# Mutating a nanobody against the cold shock-like protein CspD

The target, bacterial CspD: MEIGIVKWFNNAKGFGFISAEGVDADIFAHYSVIEMDGYRSLKAGQKVQFEVLHSDKGSHATKIIPIADTQE

The starting nanobody: QVQLQESGGGLVQAGGSLRLSCAASGSLASLLFEGWYRQAPGKEREFVAAINNDLYKFYRDSVKGRFTISRDNAKNTVYLQMNSLKPEDTAVYYCAAFRMTGGKLNEYWGQGTQVTVSS

Predicted complex (target, then binder):
Amino acid sequence: MEIGIVKWFNNAKGFGFISAEGVDADIFAHYSVIEMDGYRSLKAGQKVQFEVLHSDKGSHATKIIPIADTQE
Amino acid sequence: QVQLQESGGGLVQAGGSLRLSCAASGSLASLLFEGWYRQAPGKEREFVAAINNDLYKFYRDSVKGRFTISRDNAKNTVYLQMNSLKPEDTAVYYCAAFRMTGGKLNEYWGQGTQVTVSS
Repeated sequence: MEIGIVKWFNNAKGFGFISAEGVDADIFAHYSVIEMDGYRSLKAGQKVQFEVLHSDKGSHATKIIPIADTQE
Repeated sequence: QVQLQESGGGLVQAGGSLRLSCAASGSLASLLFEGWYRQAPGKEREFVAAINNDLYKFYRDSVKGRFTISRDNAKNTVYLQMNSLKPEDTAVYYCAAFRMTGGKLNEYWGQGTQVTVSS
């Protein structure tokens, strides 16, 4: 399980990308692998925990767990 | 520089099956994924299914187990096998493909194919 920051996420289309330290390419993020209650969405700058599959064709998240932003 | 052509839509009775095809042409290198979205009249477009370059498949929950996405790389064609169709599956189905170029998302859409499921 790694830590990353959502680079951007398009809620209407259901996907976006995660950036993580030590990973050169952005990591594809699809809403269907987000583990949260209710409407599954992410926003730019949001911290997440994630599992990733790296291949010679690219990297994509297999599990995404949002990390709550406590700034109020 | 990606052209998408859908085919296979039509009228079918509930419980029936259809297979949609999406033939892709143009500059196809480095696509992120290809897939299907649908839009019923008066409703927002919604995700249906997608397949990435590793052949990893993503599905909307309501179609999981009924629809199967696949790709034939030799033909650059993505298929959506739709089984056990229900009236709520009635929509225009759009093939879509996405690519990042220079940090910018490029979206490619087909013209849509009508699927109508009668009760």

The site centers on a strand surface of CspD rich in rings: Trp8, Phe15, Phe17, Phe28, His30 and His60. Its loops add the charged Lys13, Asp26, Arg40 and Lys57. The nanobody meets this surface with its three CDR loops and part of its framework.

All structures and binding effects described here come from computation rather than experiment. Numbering is sequential along each chain, without an antibody scheme. Each round mutates the parent, the best design so far, and is judged against it.

## Round 1: D54S + F98W

D54S + F98W is predicted to impair binding. In the parent, CDR2 Asp54 hydrogen-bonds to target Ser55, while CDR3 Phe98 rests against target Lys13 and Phe15. The variant cannot be placed reliably on CspD, so its contacts are unknown, and neither mutation can be blamed alone.

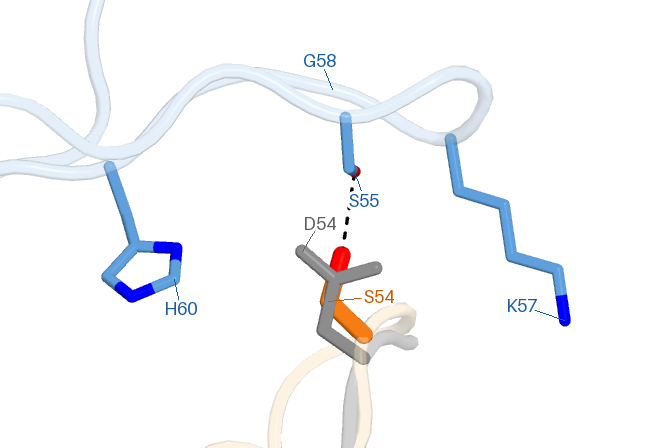
D54S is shown near target Ser55, Lys57 and His60, with the old side chain gray, the new one orange and target residues blue. In every panel, a dashed line is a polar contact in that particular model; some don't hold up in repeat predictions, and the text doesn't count them.

## Round 2: F58L + F98W

Pairing F58L with F98W is also predicted to impair binding. The parent's Phe58, in CDR2, lies against target Phe28, His30 and Val33. Leucine removes that ring while tryptophan enlarges the one at position 98, but without a dependable model their effects remain unclear.

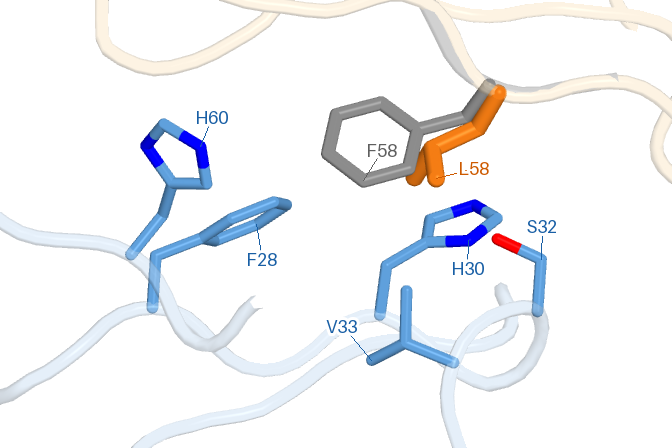
F58L is overlaid on the parent's pose beside target Phe28, His30 and Val33.

## Round 3: F58L

On its own, F58L impairs predicted binding. The new geometry is uncertain, but leucine is still hydrophobic, so hydrophobicity seems insufficient here. A flat ring probably fits target Phe28 and His30 better than a branched chain does.

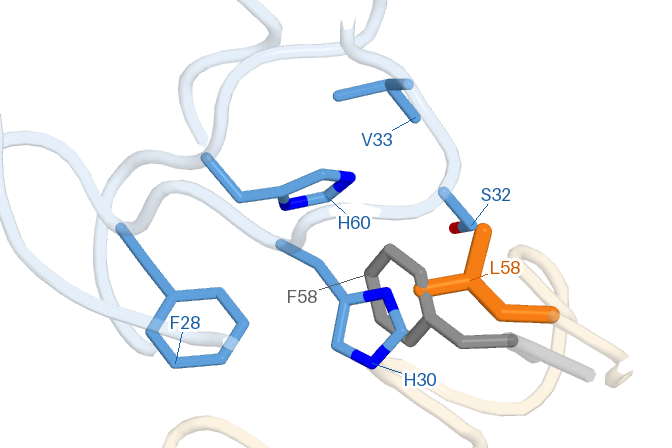
F58L is shown with target Phe28, His30 and Val33.

## Round 4: D54H + F58Q

Binding is predicted to suffer with D54H + F58Q. Histidine replaces the hydrogen-bond partner of target Ser55, and flexible, polar glutamine replaces the ring at binder position 58. No trustworthy complex emerges, though the result fits a need for that ring.

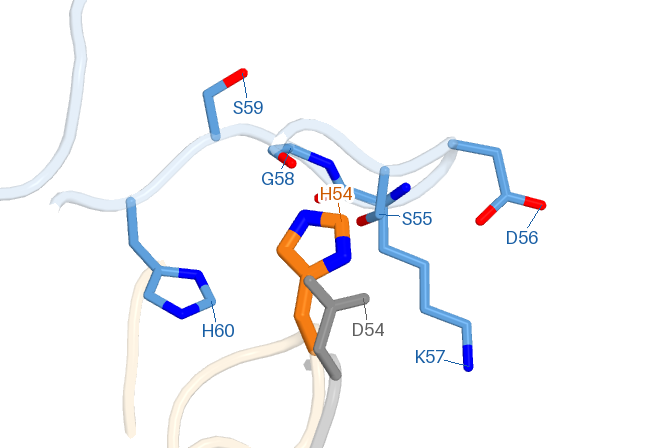
D54H is superimposed on the parent's pose near target Ser55, Lys57 and His60.

## Round 5: D54E + F58L

D54E + F58L is predicted to impair binding. Glutamate keeps the charge of binder Asp54 with a longer reach, but its contacts are unresolved. F58L, already unfavorable alone, could account for the loss.

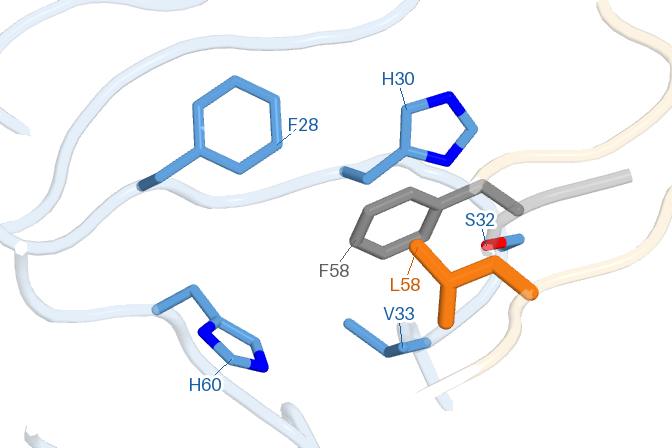
F58L appears beside target Phe28, His30 and His60.

## Round 6: N53S + F58I

With N53S + F58I, predicted binding weakens. Serine shortens CDR2 Asn53, which touches target Lys57 in the parent, and isoleucine puts another branched chain at position 58. The missing ring is a plausible cause, although no reliable structure confirms it.

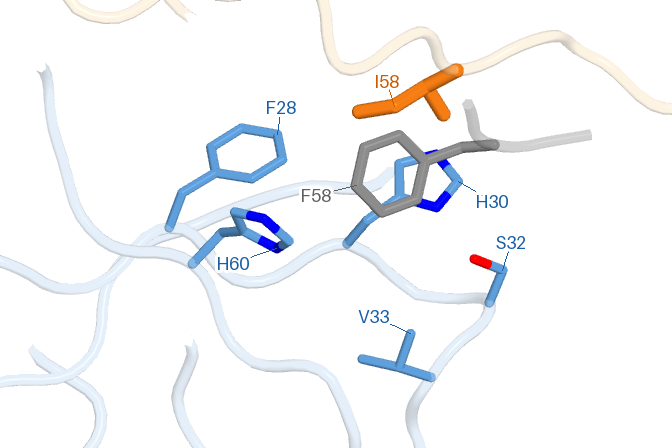
F58I is drawn with target Phe28, His30 and Val33.

## Round 7: F98Y

The single mutation F98Y is predicted to impair binding. It adds only a hydroxyl to the ring that meets target Lys13 and Phe15. That group may lack room or a polar partner, but the variant's placement is too uncertain to tell.

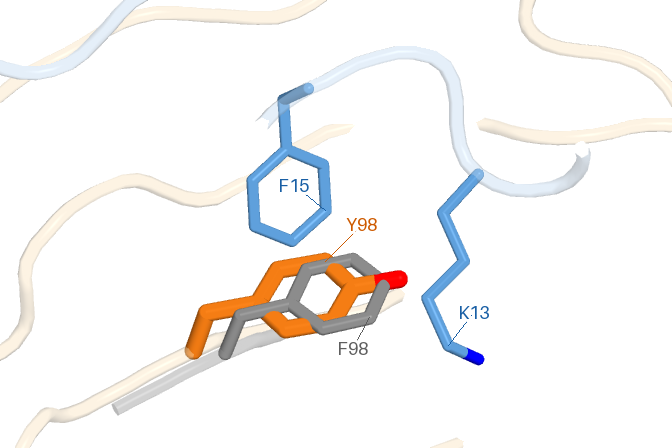
F98Y is shown next to target Lys13 and Phe15.

## Round 8: L32V + N53Y

L32V + N53Y leaves predicted binding about the same. In CDR1, Leu32 touches target Phe17, whereas Val32 touches Phe28. Binder Tyr53 keeps the contact with target Lys57, reaches Gly58 and hydrogen-bonds to the Ser59 backbone. These additions bring no clear net benefit, so the starting design remains the parent.

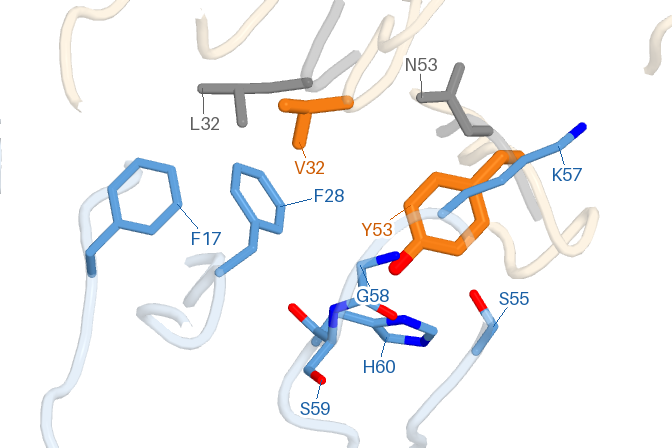
L32V and N53Y are shown with target Phe17, Phe28, Lys57, Gly58 and Ser59.

## Round 9: N52F + N53D

Little change in binding is predicted for N52F + N53D. In CDR2, Phe52 exchanges the hydrogen bond from Asn52 to target His60 for packing against Phe28 and His60. Binder Asp53 stays against target Lys57 and bonds to Ser55, which binder Asp54 releases. Elsewhere, binder Tyr56 gains target Leu53, and binder Met100 loses target Trp8. Gains and losses may cancel, and the parent is kept.

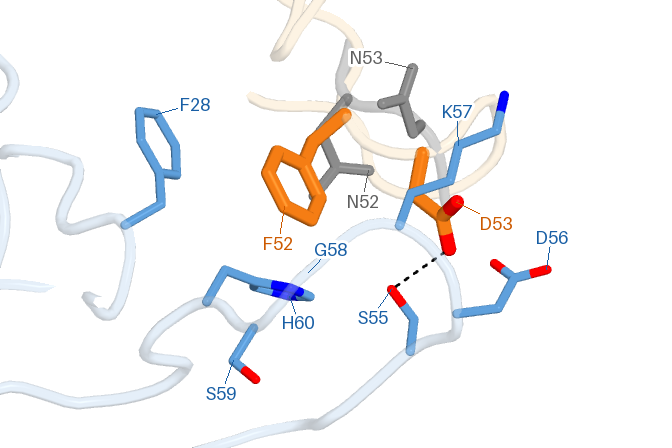
N52F and N53D appear with target Phe28, Ser55, Lys57 and His60.

## Round 10: F58N + M100F

F58N + M100F is predicted to impair binding. The parent's CDR3 Met100 lies against target Trp8 and Phe17, where a ring might seem welcome. However, the variant has no dependable pose, and losing the ring at position 58 could mask whatever Phe100 does.

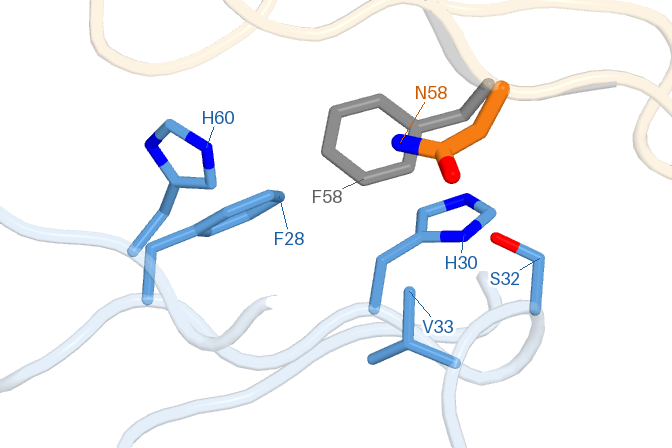
F58N is laid onto the parent's pose beside target Phe28, His30 and Val33.

## Round 11: N52S + N53K

Predicted binding is essentially unchanged by N52S + N53K. Binder Ser52 only grazes target His60, giving up the hydrogen bond, while Lys53 maintains contact with target Lys57 and binder Asp54 settles against target Ser55. The bond from Asn52 therefore looks dispensable. Neither mutation is kept.

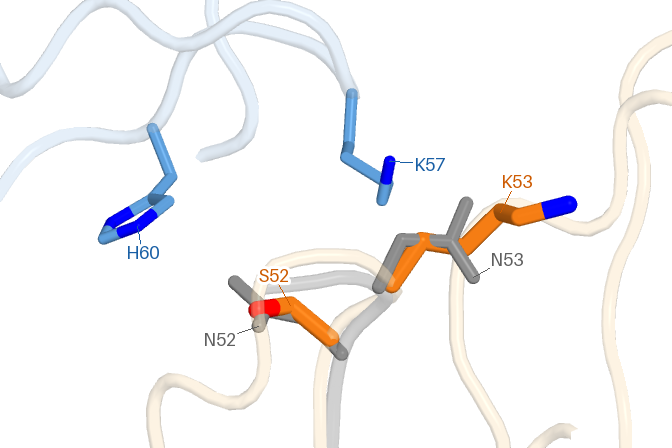
N52S and N53K are drawn near target Lys57 and His60.

## Round 12: F58Y + M100Y

F58Y + M100Y is predicted to improve binding, and the variant becomes the parent. Binder Tyr58 preserves the packing against target Phe28, His30 and Val33 and adds a hydrogen bond to His60. Binder Tyr100 covers target Trp8 and Phe17, as methionine does, and also touches and hydrogen-bonds to Asp26. Meanwhile, binder Leu32 gains target Phe28, and framework Trp109 loses target Lys13.

Each tyrosine offers a ring to aromatic neighbors and a hydroxyl to a polar one. This plausibly explains the gain, though their separate shares are unknown.

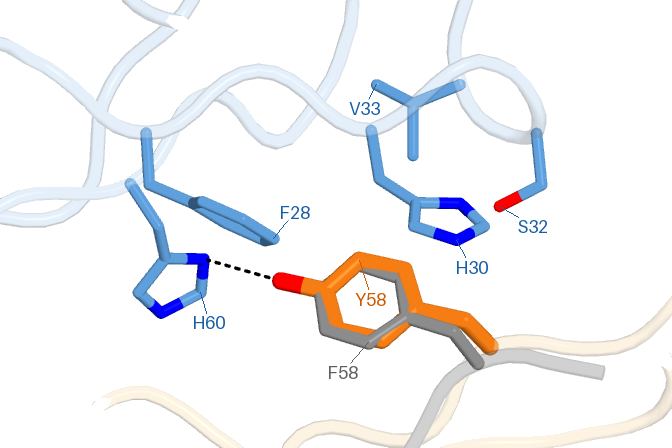
F58Y is shown with target Phe28, His30, Val33 and His60.

## Round 13: Y58I

Y58I impairs predicted binding. Isoleucine has neither the ring that meets target Phe28 and His30 nor a hydroxyl for His60. Its own contacts cannot be assigned, but this isolated change strengthens the case for an aromatic residue here.

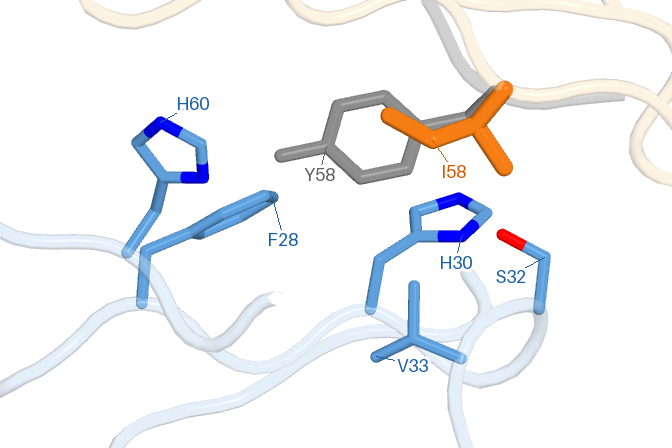
Y58I is overlaid on the parent's pose near target Phe28, His30 and His60.

## Round 14: Y58M + Y100I

Y58M + Y100I is predicted to impair binding severely. Both tyrosines give way to nonaromatic chains, and no credible pose results. Losing ring packing together with the hydrogen bonds to target His60 and Asp26 may explain the size of the drop.

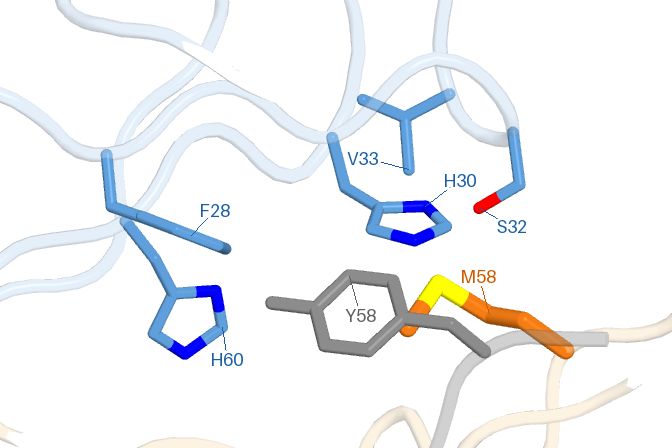
Y58M appears with target Phe28, His30 and His60.

## Round 15: N52L + E107D

N52L + E107D is predicted to improve binding greatly, and both mutations are carried forward. Binder Leu52 trades the hydrogen bond to target His60 for packing against Phe28 and His60. In CDR3, Asp107 keeps glutamate's packing and salt bridge with target Lys13 on a shorter side chain. Binder Phe33 and Leu105 gain target His30 and Lys13, respectively, while binder Asp54 loses its bond to target Ser55 and binder Tyr56 leaves target Thr62.

Leucine may suit the ring-lined surface, and aspartate may hold the salt bridge with less flexibility. Neither is isolated, and Phe52 makes similar contacts in round 9 without a net gain.

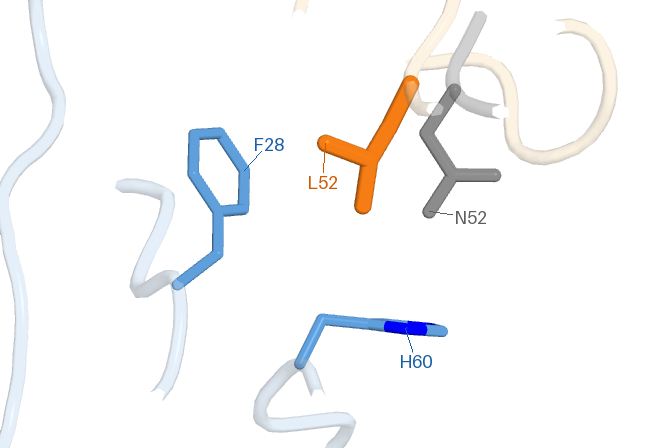
N52L is shown beside target Phe28 and His60.

## Round 16: D54S

D54S alone improves predicted binding and joins the parent. Old and new side chains both merely brush target Lys57, but neighboring binder Asn53 gains a backbone hydrogen bond to that lysine. The benefit may come from a small adjustment of CDR2. In round 1, this mutation accompanies F98W in a parent where Asp54 still bonds to target Ser55, so context probably matters.

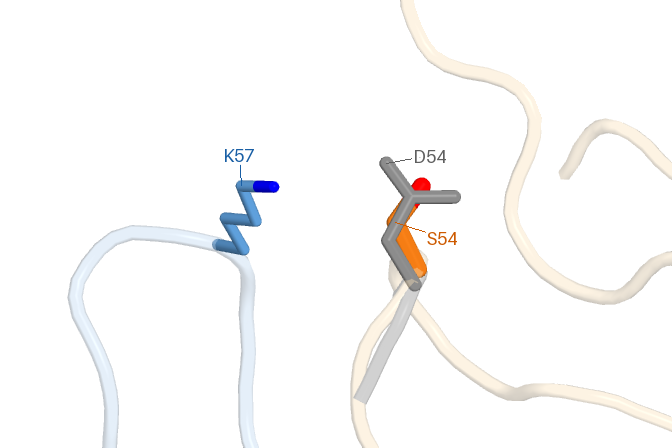
D54S is drawn with target Lys57.

## Round 17: L52Y + Y58Q + F98L

A large loss of binding is predicted for L52Y + Y58Q + F98L. In the parent, Leu52 meets target Phe28 and His60, Tyr58 now meets only Phe28 and His30, and Phe98 meets Lys13 and Phe15. The variant cannot be positioned with confidence. Removing the rings at 58 and 98 is a likely cause, though the bulkier Tyr52 could contribute.

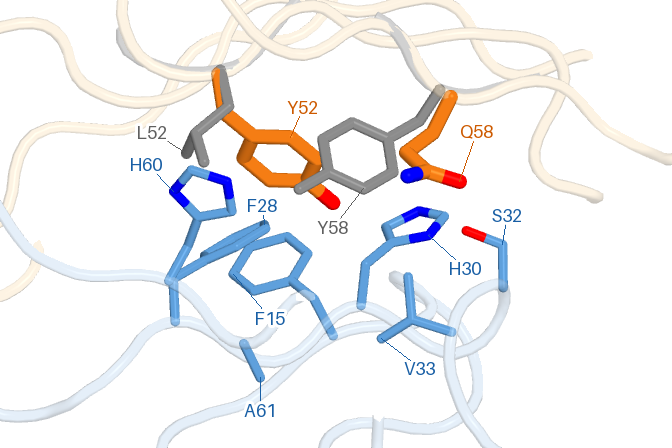
L52Y and Y58Q are superimposed on the parent's pose near target Phe15, Phe28, His30 and His60.

## Round 18: F33L + Y56Q + N106T

F33L + Y56Q + N106T is predicted to improve binding, and all three are kept. CDR1 Leu33 retains target Phe15 and Phe28 but loses His30. CDR2 Gln56 retains target His60 but loses Leu53. CDR3 position 106 has no lasting target contact before or after. Binder Tyr100 gains a hydrogen bond to target Trp8, while binder Asn53 loses its backbone bond to Lys57. These mixed contact changes do not clearly explain the gain.

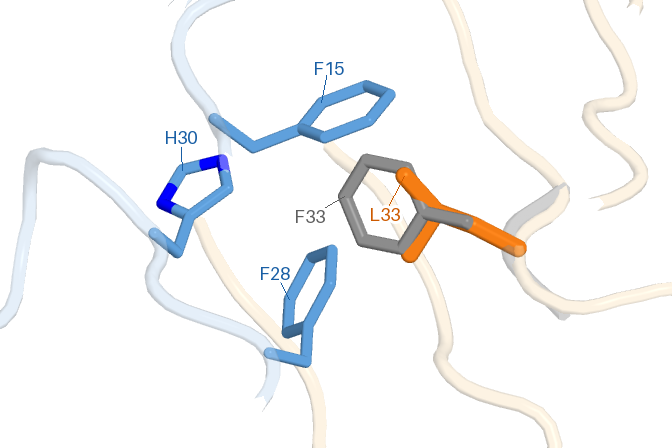
F33L is shown with target Phe15, Phe28 and His30.

## The resulting design

The best design carries F33L + N52L + D54S + Y56Q + F58Y + M100Y + N106T + E107D. It has a confidently modelled interface and is predicted to bind far better than the starting nanobody.

Its sequence: QVQLQESGGGLVQAGGSLRLSCAASGSLASLLLEGWYRQAPGKEREFVAAILNSLQKYYRDSVKGRFTISRDNAKNTVYLQMNSLKPEDTAVYYCAAFRYTGGKLTDYWGQGTQVTVSS

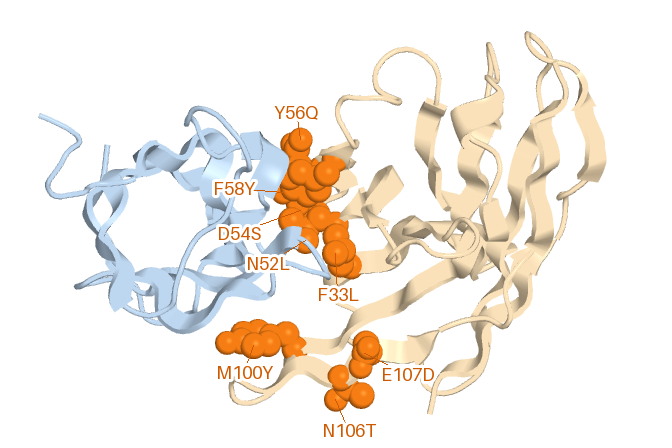
The whole final complex shows the target in pale blue and the binder in pale orange, with side chains that differ from the start as orange spheres.

## What CspD wants from a binder

The predictions favor an aromatic ring at binder position 58, against target Phe28 and His30. Phenylalanine and tyrosine both serve, and the tyrosine's hydrogen bond does not persist in later models. They also favor phenylalanine at 98, against target Lys13 and Phe15, and, together with Tyr58, tyrosine at 100, spanning target Trp8, Phe17 and Asp26.

Around these rings, the favored design uses leucines at 32, 33, 52 and 105 to cover the target's aromatic surface, and small, neutral serine at 54. Binder Asp107 and Asp61 pair with target Lys13 and Arg40, respectively. Framework Tyr37 bonds to the Lys13 backbone, and framework Phe47 rests on target His30 and Tyr31, though positions 37, 47 and 61 are untested. Position 53 appears tolerant.

The predictions argue against nonaromatic residues at 58, whether hydrophobic or polar, and against replacing Phe98, where even an added hydroxyl is expected to impair binding.